Fitting a nanobody to a bacterial protein surface of mixed chemistry

Greasy side chains gain from being buried, while charged ones pay for it unless they find a partner. This site, on a bacterial pyridoxamine 5'-phosphate oxidase N-terminal domain-containing protein, posed both problems at once, with aromatic helices lying beside arginines and exposed strands. Every complex here was modelled, and every binding outcome was a prediction.

The target sequence: MSDEQASEADSADYEDVTDWWLDEESEEAMLAAQAECTFIWANKEGWPVGVIMSFIWRQGRFWLTASSQRARIAAVRRDPRVCIVVTSTGAAGVPQRQTVTYKGICRLHDDDETKVWFYPELAAALHDGEDMQRHFARFLDSPRRVILEVEPTQRISFDGTKQSTATAAWIEGSR

The starting nanobody, our initial baseline: QVQLQESGGGLVQPGGSLRLSCAASGTIDSIDFMGWYRQAPGKERELVASILGDGSTDYAESVEGRFTISRDNVKNTLYLQMNSLKPEDTAMYYCRDIDDSSWGQGTQVTVSS

This is the structural model for those sequences.
């Protein structure tokens, strides 16, 4: 077996490893508590590029927004395949060291029907107070703004507490 | 992607003025969705002033009439002119492109006698 074949075996599809999966209830709790994700797309040259974006998790989909002038929007029109990473970092009331990576298909919306519910929901997720929420919703509202809907097609999760527990048991057993 | 750097904070007496600056760099064809946020200790971040997509401005009630947001497209810089400052304006101030959730270091404004 060549070093190349051993390397490929050692790097077996990360998306299929489930020994430290985050169970569905913990995943939903993290997605409900977290408001920010890493949104990742492929640029023209095929390199992955990512930025931190605010999101809503609603009915099994991610909803985000950006101006149509952003490179990420042109990229999604070219290739709708994206990746979203959500972690428990900074999310109140959930266990530390949790992460979920989603592969997904992104669709763009610029219609009033989507905007009428999305802007108030995002404002409420990010801000307290009716006046601040209205100010933020007006801040979002522009003819150049698009809404991104990402349908997850594959997920890979990790529960760091399970890994820490396994590592501690291994160390103790190796004495 | 746009990179933002805040400056111009400091210590000022009540009734005083400060002008905050936010230098933008990176992809710069247009920065139409810029705002100033602030965060006082123990409170959530608050959007206090924004330039809307059509170029008009909007303000939180707590600062309207006292704060003015403006933009210099030649220097690619966003400003917040803060007049008639009150102790309640004491906070860390951040400029932000609404499409970027990352927060920078901010600039501290302290209004105290």
């Amino acid at each position: 077996m060549s070093d190349e074949q051993a390397s490929e075996a050692d790097s077996a599809d990360y998306e299929d490893v489930t020994d430290w999966w985050l169970d569905e209830e913990s995943e939903e709790a993290m997605l409900a508590a977290q408001a920010e994700c890493t949104f990742i797309w492929a640029n023209k040259e095929g390199w992955p590029v990512g930025v931190i974006m605010s999101f809503i998790w609603r009915q099994g989909r991610f909803w985000l927004t950006a101006s149509s002038q952003r490179a990420r929007i042109a990229a999604v029109r070219r290739d709708p395949r994206v990746c979203i990473v959500v972690t428990s970092t900074g999310a109140a009331g959930v266990p530390q060291r949790q992460t979920v990576t989603y592969k997904g298909i992104c669709r763009l919306h610029d219609d009033d029907e989507t905007k009428v519910w999305f802007y108030p929901e995002l404002a409420a997720a990010l801000h307290d107070g009716e006046d601040m929420q209205r100010h933020f919703a007006r801040f979002l509202d522009s003819p150049r703004r698009v809404i991104l809907e990402v349908e997850p097609t594959q997920r890979i999760s990790f529960d760091g507490t399970k890994q820490s527990t396994a590592t501690a048991a291994w160390i103790e057993g190796s004495r | 992607q746009v990179q933002l750097q805040e400056s111009g904070g400091g210590l000022v007496q009540p009734g005083g003025s400060l002008r905050l600056s936010c230098a933008a760099s990176g992809t710069i064809d247009s920065i139409d969705f810029m705002g100033w946020y602030r965060q006082a200790p123990g409170k959530e971040r608050e959007l206090v002033a924004s330039i809307l997509g059509d170029g008009s401005t909007d303000y939180a009630e707590s600062v309207e009439g006292r704060f003015t947001i403006s933009r210099d497209n030649v220097k690619n810089t966003l400003y917040l002119q803060m007049n008639s400052l009150k102790p309640e304006d004491t906070a860390m101030y951040y400029c932000r492109d609404i499409d970027d959730s990352s927060w920078g270091q901010g600039t501290q404004v302290t209004v105290s006698s």

Numbering ran sequentially along each chain, without an antibody scheme. All changes were made in the binder.

With F33Q/I98T in place, the binder was predicted to fall far below the baseline. Phe33 in CDR1 had rested on target Ser67 and Ser142, and Ile98 in CDR3 on target Phe136, Phe139 and Leu140. The mutant found no reliable binding geometry, perhaps because both replacements were polar.

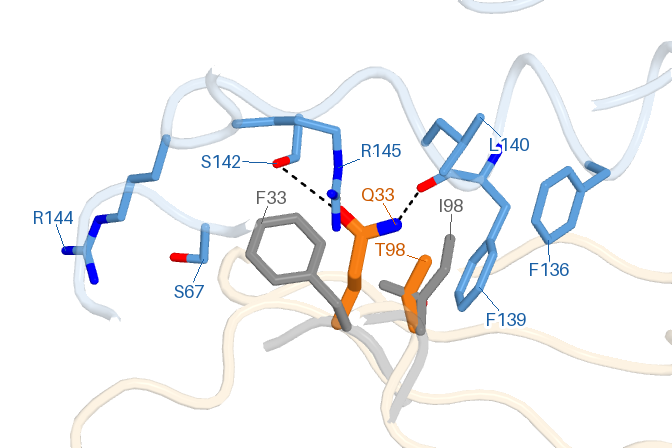
F33Q/I98T near target Ser67, Phe136, Phe139 and Leu140, with old side chains gray, new ones orange and target residues blue. These views use one predicted model apiece and draw its polar contacts as dashes; the text counts only contacts that most of the models share.

Mutant I98V preserved predicted binding. The shorter valine still met target Phe136 and Phe139 but missed Leu140, an apparently tolerable loss. The baseline stayed.

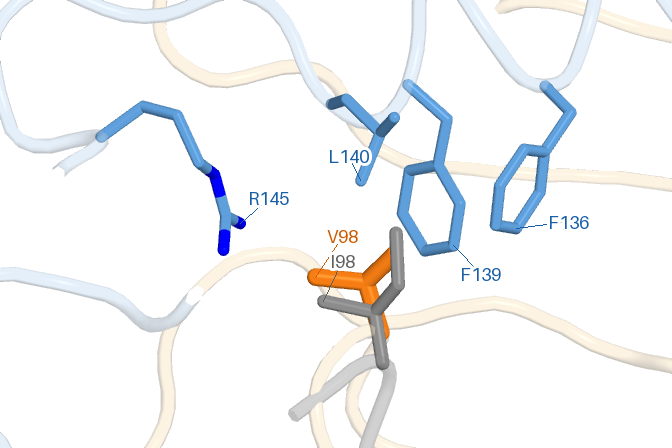
I98V beside target Phe136, Phe139 and Leu140.

With I98L/S101Q, the binder was expected to bind less tightly. Leu98 lost target Phe139. In CDR3, Ser101 had hydrogen-bonded to the backbone of target Ile52 and to both backbone and side chain of Ser54. Glutamine reached target Met53 but gave up the Ser54 backbone bond. Either change could have been responsible.

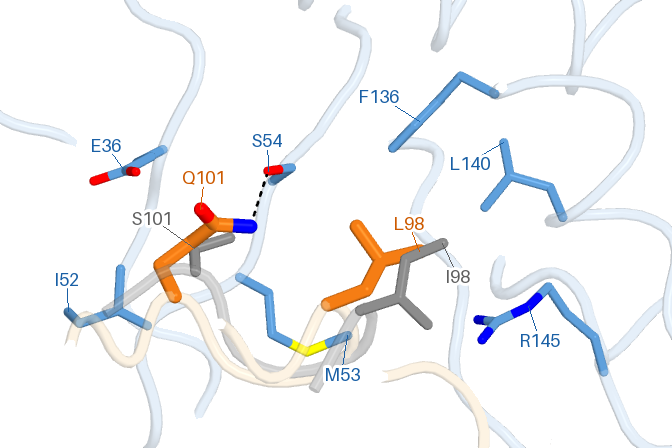
I98L/S101Q with target Ile52, Met53, Ser54, Phe136 and Leu140.

The D58Y/D99V mutant, modelled on the target, seemed a far weaker binder and had no dependable pose. Asp58 in CDR2 had paired with target Arg138. Asp99 in CDR3 had formed salt bridges with target Arg70 and Arg145 and hydrogen-bonded to the Ser67 backbone. Valine could replace none of that, a plausible cause, though it was not tested alone.

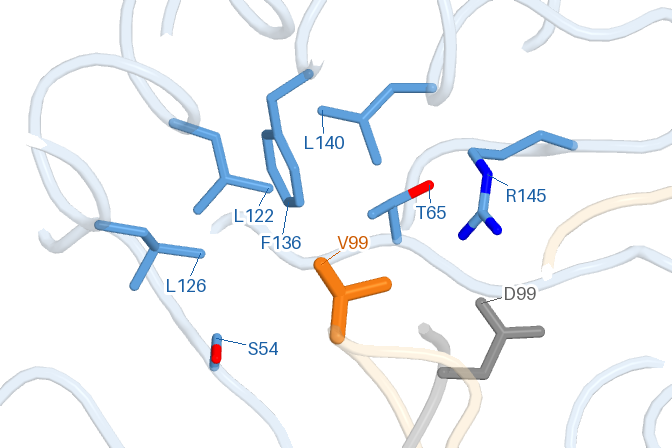
D99V with target Ser54, Thr65, Arg145 and nearby hydrophobic residues.

The binder with I51F/S101Y was a comparable predicted hit, leaving the baseline unchanged. Position 51 in CDR2 only grazed target Phe139, before and after. Tyr101 lost the hydrogen bonds to target Ile52 and Ser54 but made one to Glu36, which may have compensated.

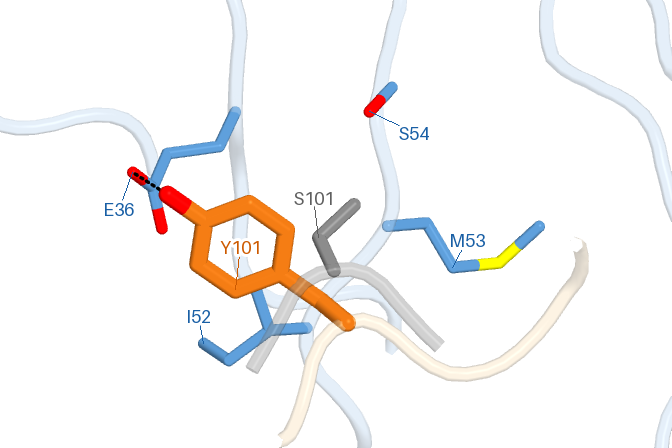
S101Y beside target Glu36, Ile52, Met53 and Ser54.

With F33L in place, the binder appeared to outbind the baseline in the model. Where phenylalanine had lain against target serines, leucine packed on Phe136 and Phe139, likely better company for a hydrocarbon. Binder Asp58 also gained a hydrogen bond to target His135, although Asp32 lost its salt bridge to Arg144. This became the baseline.

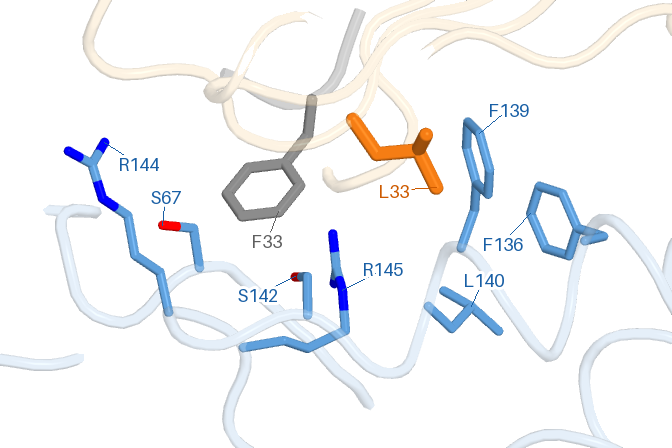
F33L among target Ser67, Phe136, Phe139 and Ser142.

Mutant L52F/S101G sharply diminished predicted binding. In CDR2, Phe52 touched target Phe139 and Ser142 just as leucine had. Gly101 kept the backbone bond to target Ile52 but lost its strand packing and bonds to Ser54. Glycine may also have loosened the loop, but the blame could not be divided.

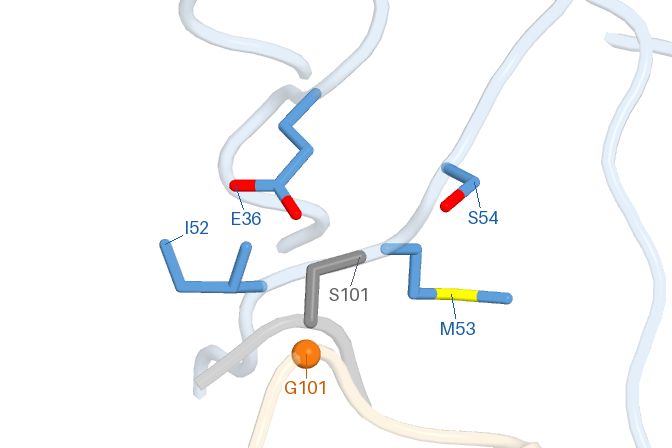
S101G beside target Glu36, Ile52, Met53 and Ser54.

With R96S, the binder was expected to bind less tightly. This CDR3 arginine had only brushed target Glu36 and Ser54, and serine made no lasting contact. Binder Asp58 also lost its bond to target His135. Arginine may have supported the loop or offered attraction to Glu36.

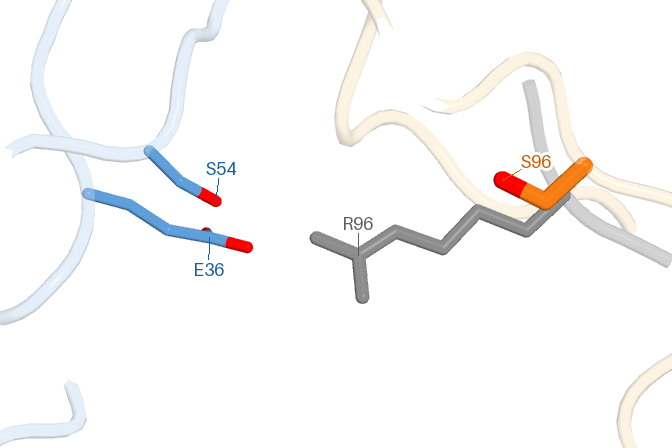
R96S near target Glu36 and Ser54.

The modelled Y59N/I98F mutant seemed a stronger binder, and both changes were carried forward. Position 59 in CDR2 merely shifted a glancing contact from target His135 to Met132. Ile98 had by now packed only on target Phe136, whereas phenylalanine also reached Leu122, Leu126 and Leu140. Filling that hydrophobic pocket was the likelier explanation, though unproven.

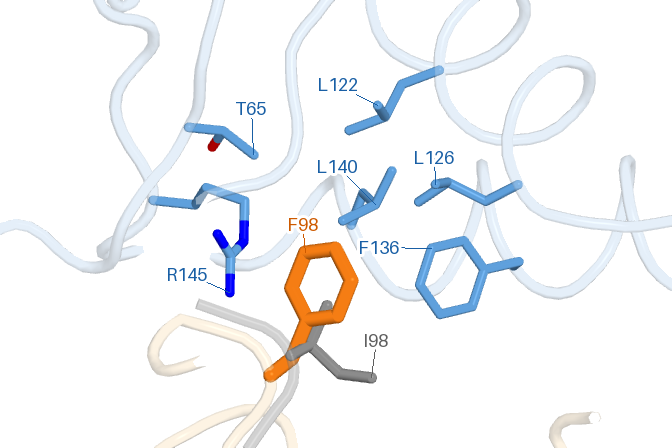
I98F among target Leu122, Leu126, Phe136 and Leu140.

The binder with I31R/N59L was a weaker predicted hit. Ile31 in CDR1 had skimmed target Arg70, so arginine put one positive charge beside another, probably at a cost. Leu59 also lost asparagine's faint contact with target Met132.

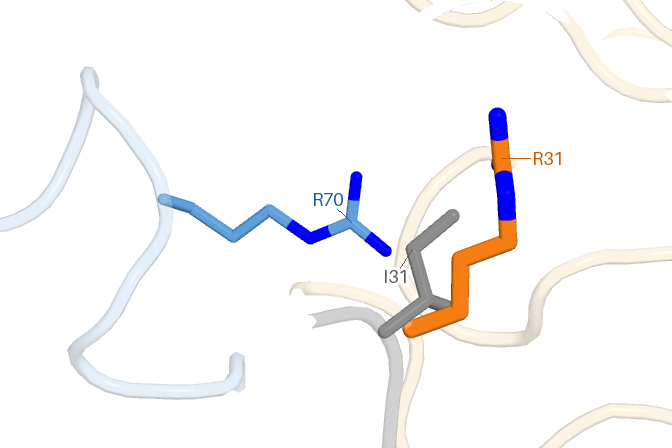
I31R beside target Arg70.

With D32E/L33I in place, the binder was predicted to underperform the baseline. In CDR1, Glu32 kept aspartate's hydrogen bond to target Ser142 and added a salt bridge to Arg145. Ile33 kept target Phe139 but traded Phe136 for Leu140. Branching closer to the backbone may have fitted less well, or the longer acid may have cost more than it gained.

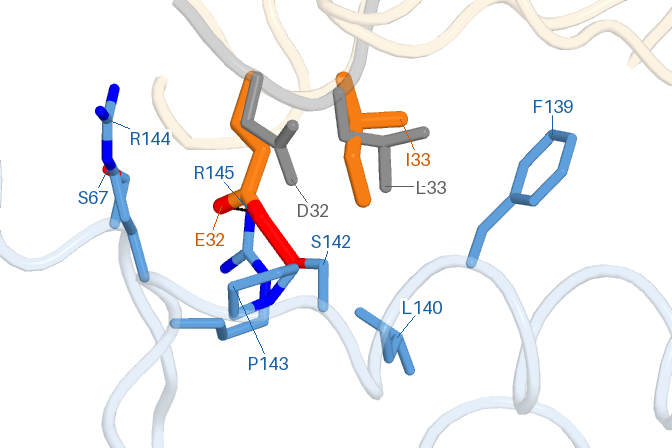
D32E/L33I near target Phe139, Leu140, Ser142 and Arg145.

Mutant S101A/S102G enhanced predicted binding and became the baseline. Ser101 had by then engaged only target Ile52. Alanine kept that backbone bond and packing while adding Glu36 and Met53, suggesting the hydroxyl was dispensable. Next along CDR3, Ser102 had made no steady contact, and glycine just grazed target Ile52. Their contributions were not separated.

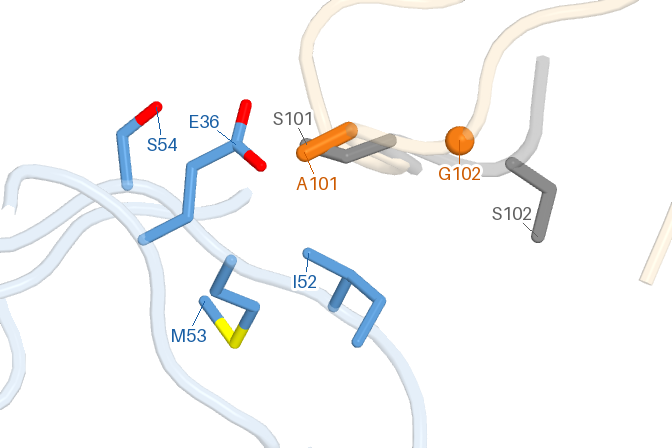
S101A/S102G along target Glu36, Ile52, Met53 and Ser54.

With S50D, the binder was expected to bind less tightly. This CDR2 position still packed on target Phe139 and gained a hydrogen bond to His135, but binder Arg96 lost a salt bridge it had acquired with target Glu36. Burying a charge against an aromatic ring may have outweighed the new bond.

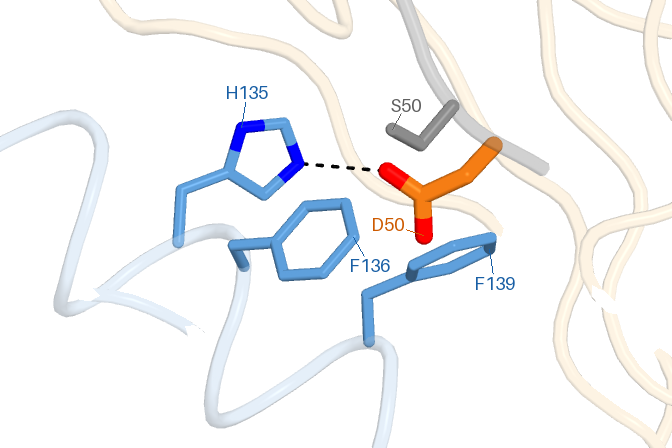
S50D beside target His135, Phe136 and Phe139.

The modelled G102A mutant seemed a far weaker binder. It lost only glycine's light touch on target Ile52, too little to explain the drop. Possibly the loop needed a conformation that a methyl group hindered.

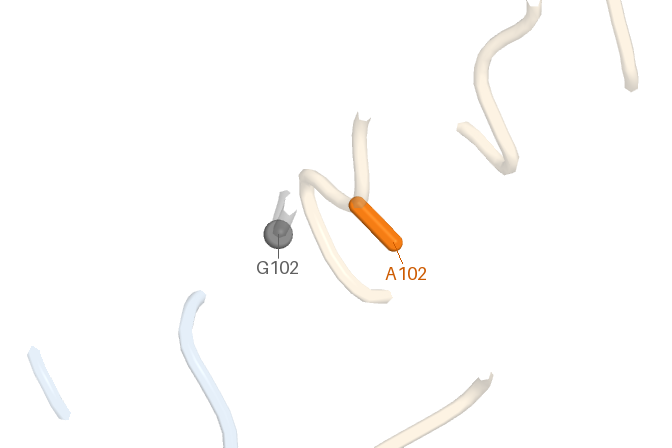
G102A, with no target residue close enough to draw.

The binder with D32L/S50W was a much weaker predicted hit. Leu32 forfeited aspartate's hydrogen bond to target Ser142 and its current salt bridge to Arg145. Trp50 added target His135 to its contact with Phe139, but binder Leu33, Leu47 and Asp58 all lost packing. Lost polar pairing and crowding were both plausible causes.

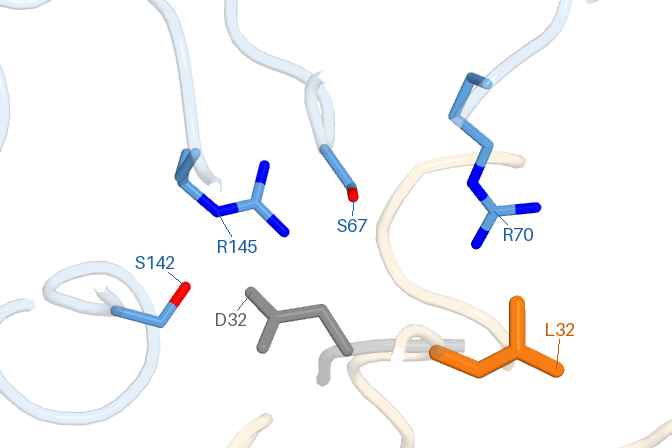
D32L near target Ser67, Arg70, Ser142 and Arg145.

With T57F/D58F in place, the binder appeared to outbind the baseline in the model, and replaced it. Position 57 in CDR2 still hardly touched target Phe139. Phe58 surrendered aspartate's hydrogen bond to target His135 but spread across Met132, His135, Phe136 and Phe139. An aromatic ring seemed to suit this helix face, which implied that the earlier D58Y/D99V collapse owed more to losing Asp99.

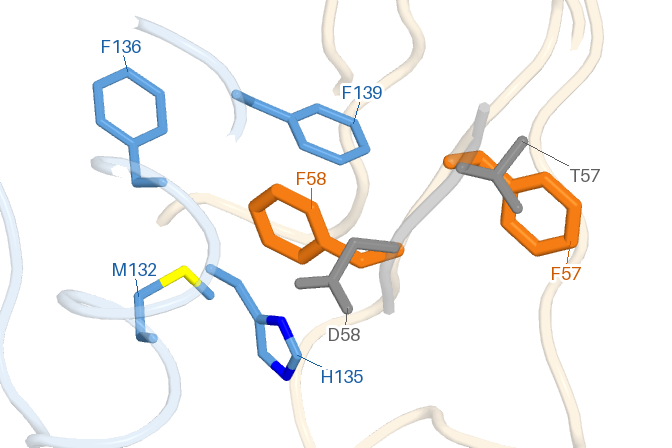
T57F/D58F by target Met132, His135, Phe136 and Phe139.

Mutant L52F/G102A greatly diminished predicted binding. Phe52 packed on target Phe139 as leucine had, Ala102 lost the touch on target Ile52, and binder Leu47 and Phe58 shed some helix contacts. Since G102A alone had caused a large drop, this said little about L52F.

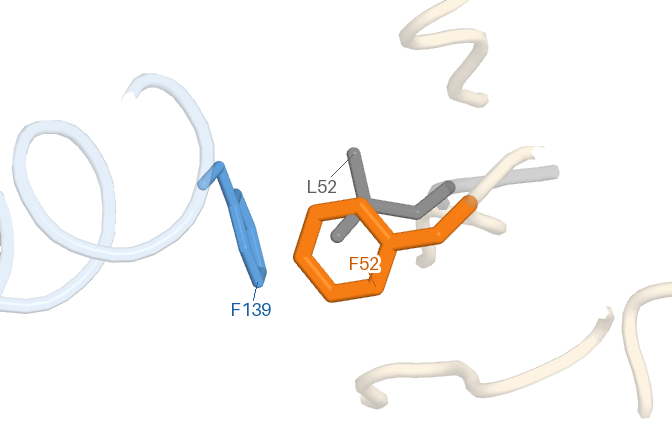
L52F beside target Phe139.

The best design combined F33L, T57F, D58F, Y59N, I98F, S101A and S102G. It was predicted to bind far better than the starting nanobody, with a confidently modelled interface.

Its sequence: QVQLQESGGGLVQPGGSLRLSCAASGTIDSIDLMGWYRQAPGKERELVASILGDGSFFNAESVEGRFTISRDNVKNTLYLQMNSLKPEDTAMYYCRDFDDAGWGQGTQVTVSS

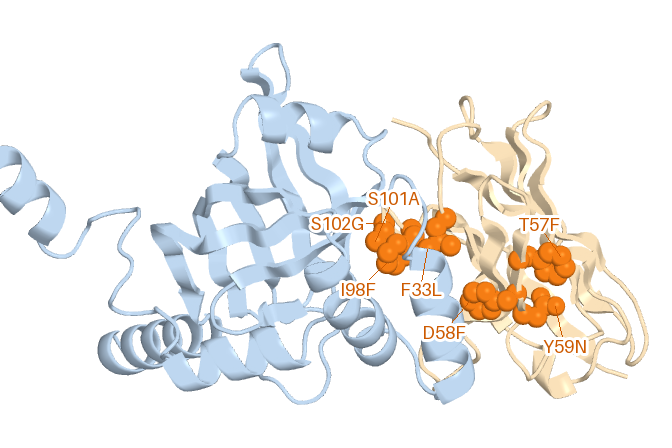
The final complex, target pale blue and binder pale orange, with side chains that differ from the start as orange spheres.

So what did this target want? The predictions favored hydrophobic cover for its helices: binder Leu33 on target Phe136 and Phe139, Phe58 along the face from Met132 to Phe139, and Phe98 reaching Leu122, Leu126 and Leu140, with framework Leu47 and CDR2 Leu52 alongside. They favored acids facing its arginines, with binder Asp97, Asp99 and Asp100 around target Arg70, Arg72 and Arg145, and Asp32 at Ser142 and Arg145, though none of these acids was tested alone. At its strands, the favored arrangement was binder Arg96 opposite target Glu36, Ala101 bonded backbone to backbone with Ile52, and glycine at 102.

The clearest things to avoid, in these predictions, were alanine at binder position 102, aspartate at 50 and serine at 96. Paired changes also cautioned against positive charge beside target Arg70, bulk at binder position 50, polar residues at 33 and 98, and greasy replacements for Asp32 or Asp99.